# Fitting a helical minibinder to an HTH domain-containing protein

A binder at this site faces a mixed surface: hydrophobic side chains line the target's helices, charged residues border them, and nearby strands carry polar backbone groups. Covering the greasy parts means displacing water from some of their polar neighbours too. The target here was an HTH domain-containing protein from Thermosulfurimonas, and its partner was an 89-residue minibinder. Every structure and every effect on binding described here came from computation, not experiment.

Target sequence: MKVKTVKVEIKSLEDTLAEARSVMEAVIKGKAVKPKGHAVVFPNWRTMRKVLSERRLELLKAVRKHRPASVYELARILNRNLRSVQQDVKVLSELGFLELEKNPQGKRDRLTPKVDYDKVVLEVAL

Starting binder: MSERRAEALGFGPLADRGVTTQARLRAALRRLGEADAADREERVSEVLAALNELERQVSSRGGRTLTTELFDDVFNDEFVERVRAKLNQ

Computed backbone of the complex, before any changes:
């Protein structure tokens, strides 16, 4: 059985901008852009610790374990304020740790959080 | 509104915004790399918009001079003009 992972990297803002320029230059020249593995990138260790908090890690584990049908159900499982959970889900989704699947319900979609990996792996270049 | 006020509230909303803005830039870059010729102009516009937002975030933290130097080192006028020329083809 293959273990699915999400990779986390530390990469400075300057390096991120250099990568952006490299990609744009390749596309402009008509060159193929080789896909990189999916990674969540933080600018430094302090920022990573602030954003990827224990509370947010517990949220990811709960989604993986309980597979709640909605963010509302997730908040009940965690015994947490709905607005706080919604904010964490939004941040984690924008970062790439969590996917939101739309499920139609009347005039609006219900958003089902999904965590389809087993491990978060930090990769640090020395 | 200050970084001290955000820290006193027990979390760093500026940290979240900075990281998610960089993630949006990465998503825009991925879409550009996957785009065919018909979509390329739109994908480049999305990357430029993400870069503008990132520059705005850095300016609010570090001051205008540092932001200008960092972005000018990478996205100088020559590069921007090459991008614009390609989009007009």
């Amino acid at each position: 059985m293959k273990v699915k992972t999400v990779k986390v990297e530390i990469k400075s803002l300057e390096d991120t901008l250099a990568e952006a320029r490299s990609v744009m230059e390749a596309v402009i020249k008509g060159k193929a852009v080789k896909p990189k593995g999916h990674a969540v990138v933080f600018p430094n260790w302090r920022t990573m610790r602030k954003v990827l908090s224990e509370r947010r890690l517990e949220l990811l584990k709960a989604v993986r374990k309980h597979r709640p049908a909605s963010v509302y159900e997730l908040a009940r499982i965690l015994n947490r304020n709905l607005r706080s959970v919604q904010q964490d889900v939004k941040v984690l989704s924008e970062l790439g740790f969590l996917e939101l699947e739309k499920n139609p319900q009347g005039k609006r979609d219900r958003l089902t959080p999904k965590v389809d990996y087993d491990k978060v792996v930090l990769e640090v270049a020395l | 509104m200050s970084e001290r006020r955000a820290e006193a509230l027990g979390f760093g909303p500026l940290a979240d915004r900075g990281v998610t803005t960089q993630a949006r830039l990465r998503a825009a870059l991925r879409r550009l790399g996957e785009a065919d010729a018909a979509d390329r102009e739109e994908r480049v516009s999305e990357v430029l918009a993400a870069l503008n937002e990132l520059e705005r975030q850095v300016s609010s933290r570090g001051g205008r001079t540092l932001t200008t130097e960092l972005f000018d080192d990478v996205f100088n006028d020559e590069f921007v003009e090459r991008v614009r020329a390609k989009l007009n083809q």

In the starting model, binder helix 2 ran from target residues R56, V91 and L95, past the strand bearing V41, to A20 and V23. Binder helices 3 to 5 met the long target helix spanning L13 to I28. Each candidate added mutations to the best design so far, and all mutations were in the binder.

## Along the long target helix

The first candidate combined L29R and D73Q. Binder L29 lay against target A20 and V23, while D73 only grazed target R21. Should this pair be adopted, the prediction ran, the target would be held far more weakly. No reliable pose emerged, so there were no new contacts to inspect. A charge on a hydrophobic patch was a plausible cause, though the two mutations were not separated.

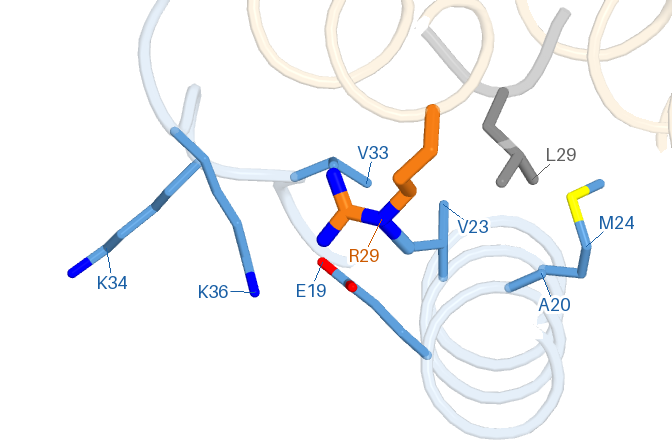
L29R near target E19, A20 and V23, with the old side chain gray, the new one orange and target residues blue. Here and below, any dashes link polar atoms that lie close in one sampled model; the description keeps to bonds found in a majority of the models.

T67L replaced a helix 4 threonine that had no lasting contact with the target. This variant lost predicted affinity. The leucine reached target L13, but the binder shifted, and its D16 lost both a salt bridge to target R56 and contact with V91. Those losses may have outweighed the gains.

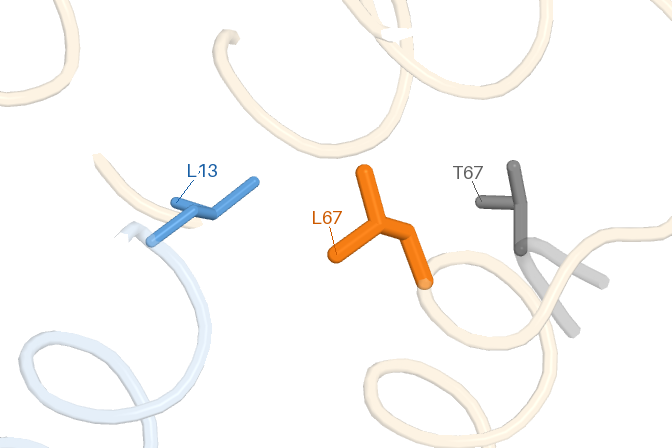
T67L beside target L13, with the old binder laid onto the new pose.

Next came A15L with R26H. Binder A15 brushed target T47 and V51, while R26 formed a salt bridge with target E19, hydrogen-bonded to T16 and lay against V41. The note on this pair: computed binding went down. Histidine kept the hydrogen bond but not the salt bridge, L15 found no steady partner, and the pose moved, again parting binder D16 from target R56. The lost charge pairs probably contributed.

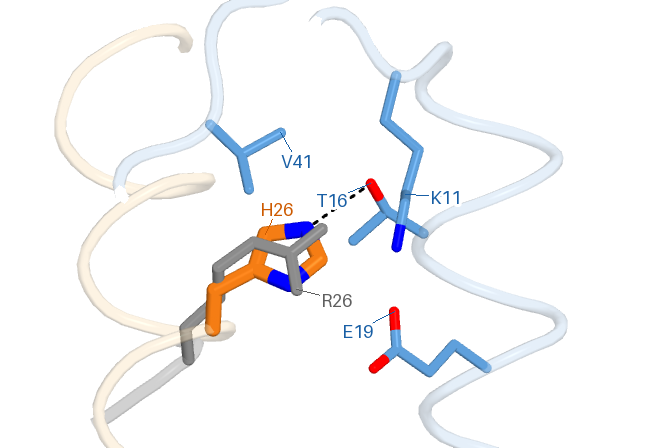
R26H among target K11, T16, E19 and V41.

## The strand and the rim of the interface

A23N changed a helix 2 alanine that rested on target L95. What it did to predicted binding, relative to the starting design, was improve it. Asparagine kept that contact, added target V40 and hydrogen-bonded to the backbone of V41. Next door, binder Q22 gained hydrogen bonds to target T16 and the K11 backbone, while binder R26 lost its bond to T16. A short, neutral amide seemed well suited to the strand's polar backbone, and A23N was carried forward.

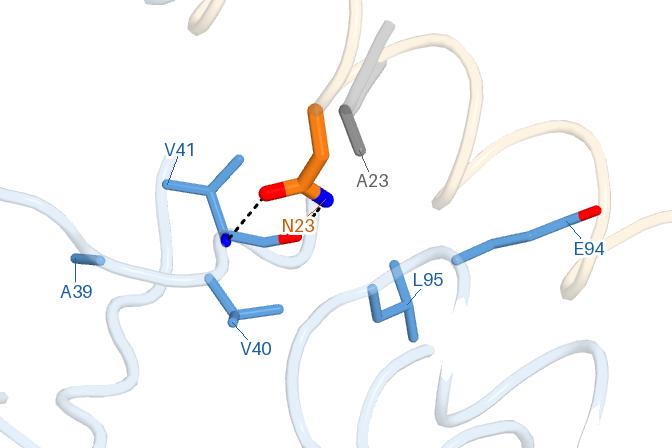
A23N beside target V40, V41 and L95.

G10E put an acid on helix 1, where glycine had skimmed target N44. Incorporating it left modelled affinity about the same. The glutamate formed a salt bridge with target R46, but such a pair may barely repay the cost of shedding water. It was not kept.

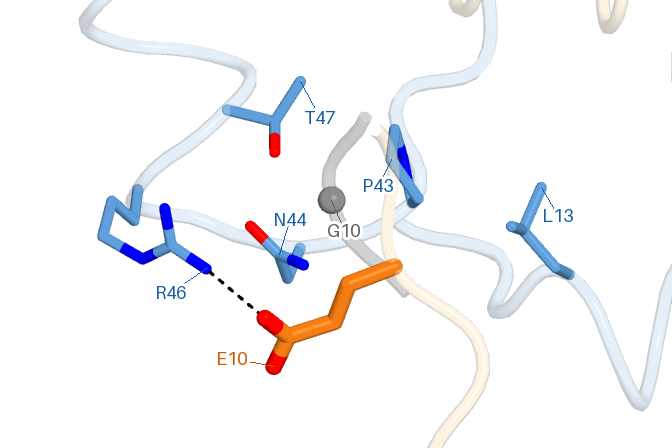
G10E near target N44, R46 and T47.

The D73Q variant was built from the best design so far, altering only the aspartate at the fringe of target R21. It was predicted to be neither stronger nor weaker, and was set aside. Glutamine made equally marginal contact, which suggested that L29R had been the main trouble in the first candidate.

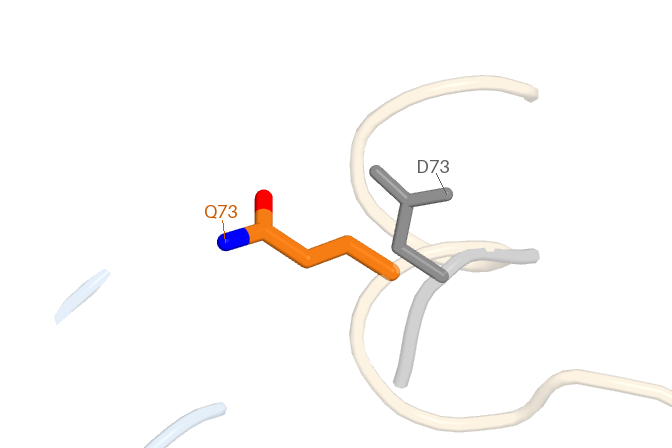
D73Q on the binder, with no target residue close enough to be drawn.

G10E returned alongside G18V. Binder G10 had slight contact with target N44, and G18 had no regular partner. Were both adopted, the target would be expected to be held about as tightly. E10 again paired with target R46, while V18 stayed out of the interface and apparently had little to offer. Neither was retained.

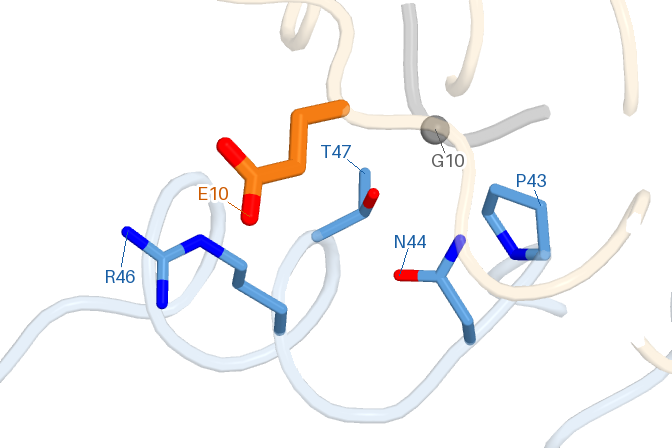
G10E with target P43, N44, R46 and T47.

V58L and T67L introduced two leucines, one where valine had just reached target L13 and one where threonine made no stable contact. The variant kept its predicted affinity without displacing the best design so far. L67 settled against target L13, while L58 remained peripheral. As with T67L alone, touching L13 from this position did not appear to be enough.

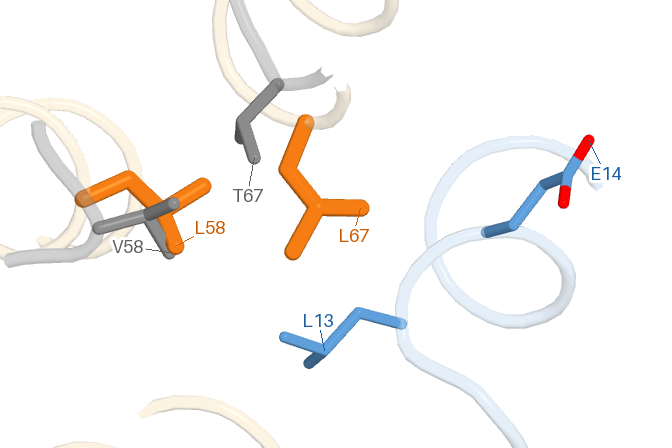
T67L and V58L near target L13 and E14.

## Where helix 2 crosses the target

Another candidate paired L29R, at the leucine covering target A20 and V23, with T67K, at the unengaged threonine. The note here was that predicted binding fell. R29 formed a salt bridge with target E19 and a hydrogen bond to the K34 backbone, but it left A20 and approached the target's positive K36. Binder K67 found no partner. The new polar bonds may not have offset charge repulsion and poorer hydrophobic packing.

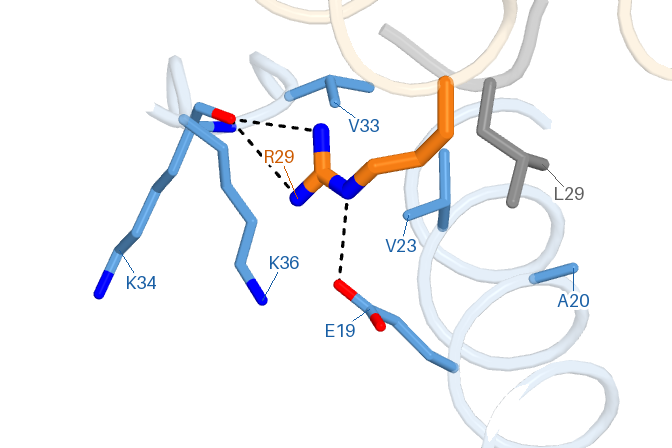
L29R among target E19, A20, V23, K34 and K36.

L32M and G33L altered adjacent binder positions: L32 sat on target V23 and V27, and G33 lightly met target V33. Their effect on modelled binding, against the best design so far, was to reduce it. Methionine moved to target M24, and L33 contacted target V23, V33 and P35. Farther along, binder N23 lost target L95, hinting that the added bulk disturbed how helix 2 was seated.

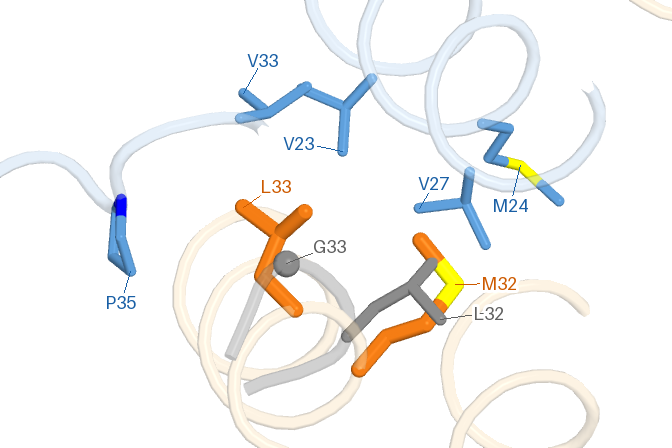
L32M and G33L near target V23, M24, V27, V33 and P35.

G10N and L29K replaced the glycine near target N44 and the leucine on target A20 and V23. Incorporating them lowered expected affinity. N10 made a backbone hydrogen bond with target T47. K29 paired with target E19 but let go of V23, and binder R26 lost its own bridge to E19. The lysine seemed merely to take over an existing partner at the cost of packing.

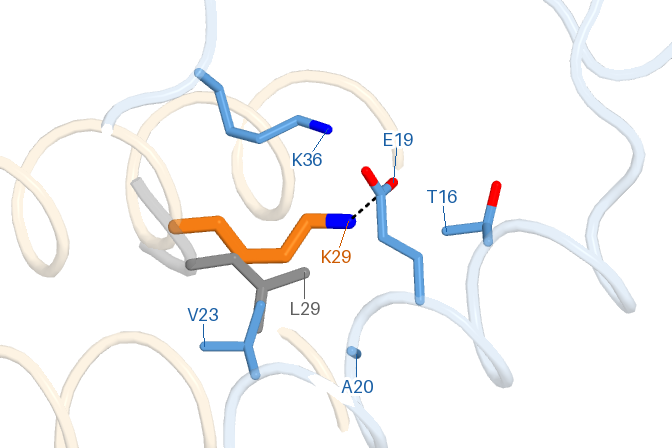
L29K near target E19, A20 and V23.

The A15F and F71H variant started from the best design so far, where A15 grazed target T47, K50 and V51, and F71 leaned on target L17. It came out as the weaker binder in the prediction. F15 engaged target T47 and V51, but binder V19 lost target V51 and L95. H71 stayed on target L17. Crowding by the new phenylalanine or the greater polarity of histidine could have been responsible.

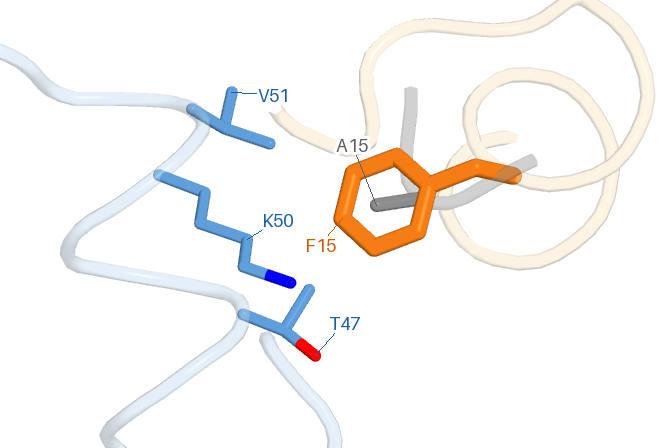
A15F beside target T47, K50 and V51.

N23E exchanged the asparagine that touched target V40 and L95 and bonded to the V41 backbone. Should it be adopted, the target was predicted to be held far more weakly. The modelling yielded no trustworthy pose. Glutamate is longer, charged and unable to donate a side-chain hydrogen bond, so it probably fitted poorly between a backbone and hydrophobic side chains.

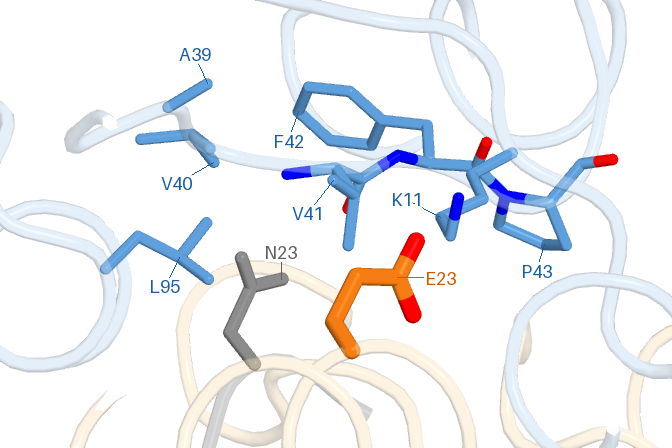
N23E laid onto the earlier design's pose, near target V40, V41 and L95.

## Hydrophobic patches on the target helices

L70P and F71L both fell in helix 4, where L70 contacted target E14 and L17, and F71 also met L17. This variant lost computed affinity. Proline retained only target E14, while L71 still reached L17. Thinner coverage of that target leucine was one possible cause, and proline's tendency to distort helices was another.

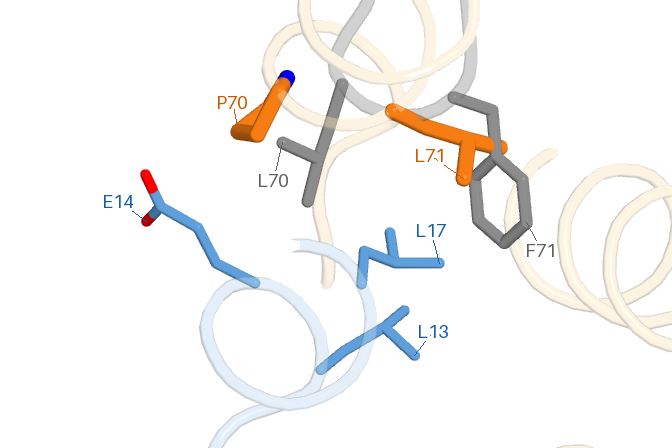
L70P and F71L beside target L13, E14 and L17.

T20I and L48F changed a helix 2 threonine resting on target L95 and a helix 3 leucine that by now hardly reached target M24. What they did to predicted binding was improve it. I20 spanned target V91, E94 and L95, and F48 made firm contact with target M24, as did binder V47 and V74. Isoleucine swaps threonine's hydroxyl for hydrocarbon, and phenylalanine offers methionine a broad ring, so either could have helped. Both joined A23N in the best design so far.

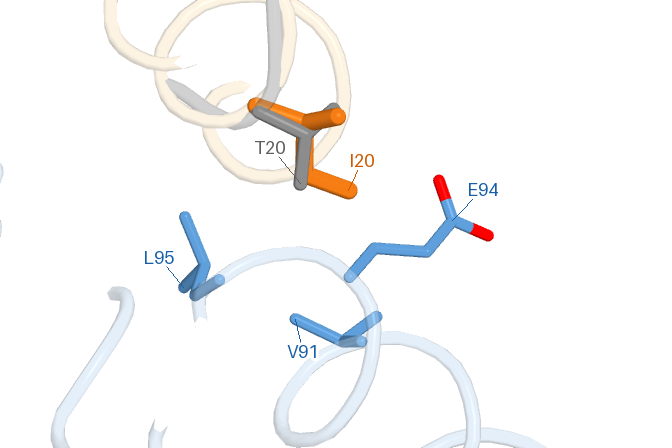
T20I against target V91, E94 and L95.

Q22S was then combined with L29R. Binder Q22 hydrogen-bonded to target T16 and the K11 backbone and touched L13 and V41, while L29 covered target E19, A20 and V23. The note on this combination: predicted binding dropped steeply. Arginine kept leucine's partners and added a salt bridge to target E19, but serine scarcely reached T16. Losing the glutamine's network likely mattered, perhaps compounded by the charge at position 29.

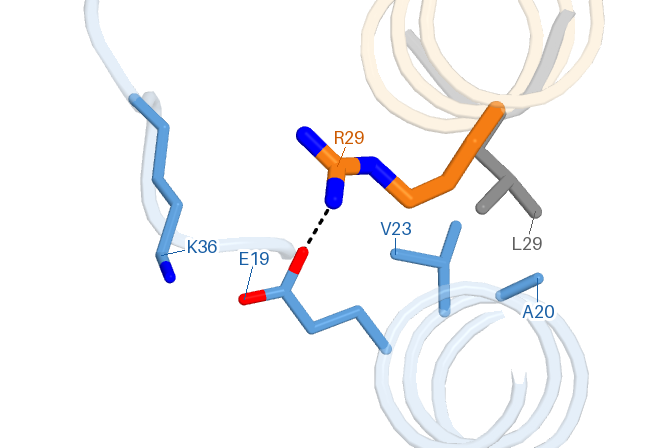
L29R with target E19, A20, V23 and K36.

## The periphery and the target's V33 loop

A50R placed arginine at a helix 3 position with no persistent target contact. Incorporating it did not appreciably alter predicted affinity, and it was not kept. Contacts shuffled elsewhere, but the arginine itself stayed clear of the target, which probably explained the indifference.

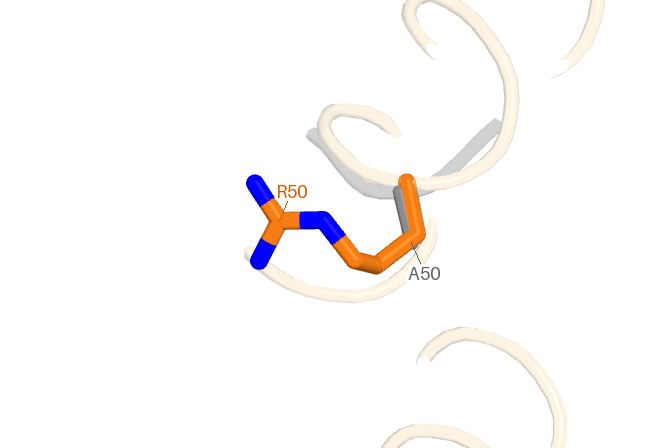
A50R on the binder, with no target residue near enough to be shown.

The G33S and N76Y variant was made from the best design so far, in which G33 brushed target V23 and V33, and the loop residue N76 brushed target R21. It was modelled as the weaker binder. Serine met target V33, tyrosine found no lasting partner, and binder R17 lost a salt bridge to target E94. The local contacts offered no clear explanation.

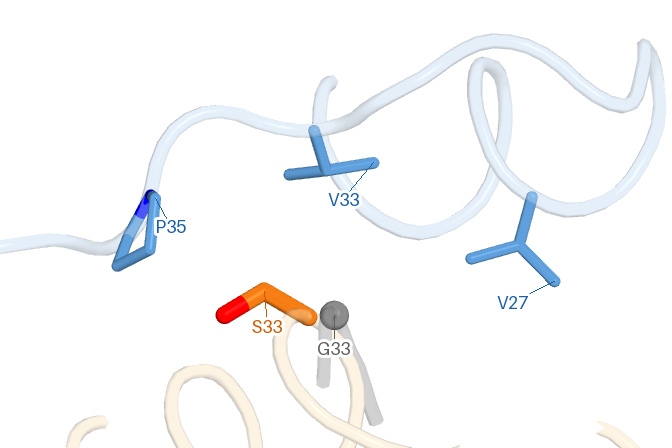
G33S near target V27, V33 and P35.

G33E and V83Q changed that same glycine and a helix 5 valine lying on target I28. Were they adopted, the target would be expected to be held more weakly. Glutamate pressed against target V23, V33 and P35 without a salt bridge, and glutamine nearly lost I28. Both put polar groups by hydrophobic surfaces, so either might have been costly.

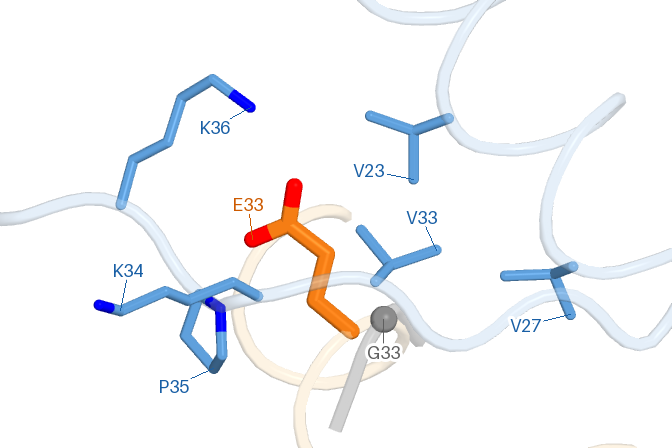
G33E among target V23, V33 and P35.

## What this target wants from a binder

The best design overall carried T20I, A23N and L48F. It was predicted to bind far better than the starting design, with a confidently modelled interface.

Final binder: MSERRAEALGFGPLADRGVITQNRLRAALRRLGEADAADREERVSEVFAALNELERQVSSRGGRTLTTELFDDVFNDEFVERVRAKLNQ

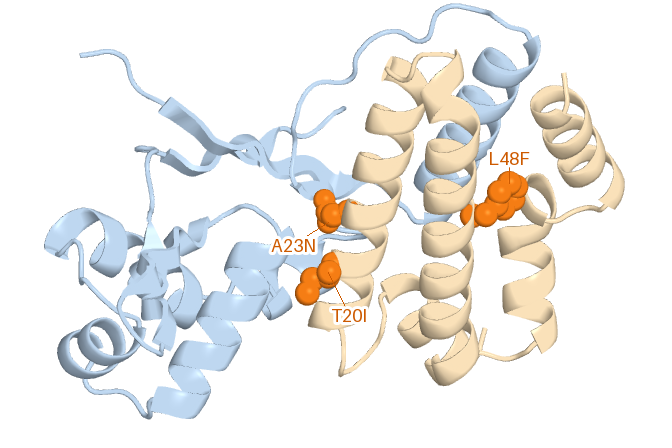
The final complex, with the target pale blue, the binder pale orange and side chains that differ from the start as orange spheres.

The predictions favored an interface centred on binder helix 2. The clearest evidence was for asparagine at position 23, whose neutral amide bonded to the target's V41 backbone and outperformed both alanine and glutamate. Around it, the favored design kept Q22 for hydrogen bonds, R26 for a salt bridge to target E19, and D16 for another to target R56.

Elsewhere, the predictions favored hydrophobic side chains on hydrophobic patches. Isoleucine at 20 covered target V91 and L95, and phenylalanine at 48 covered target M24, although their benefit was seen only as a pair. Binder L29 and L32 remained over target A20, V23 and V27, binder L70 and F71 over target L17, and binder V83 over target I28.

The predictions argued most directly against glutamate at 23. Every candidate with a positive charge at 29 or a replacement for glycine at 33 also fared worse, as did those with serine at 22 or proline at 70, though each carried a second mutation. Extra contacts at the rim, from binder positions 10 and 67, brought no predicted gain. On this surface, the models favored preserving the central hydrogen bonds and hydrophobic packing over adding salt bridges around them.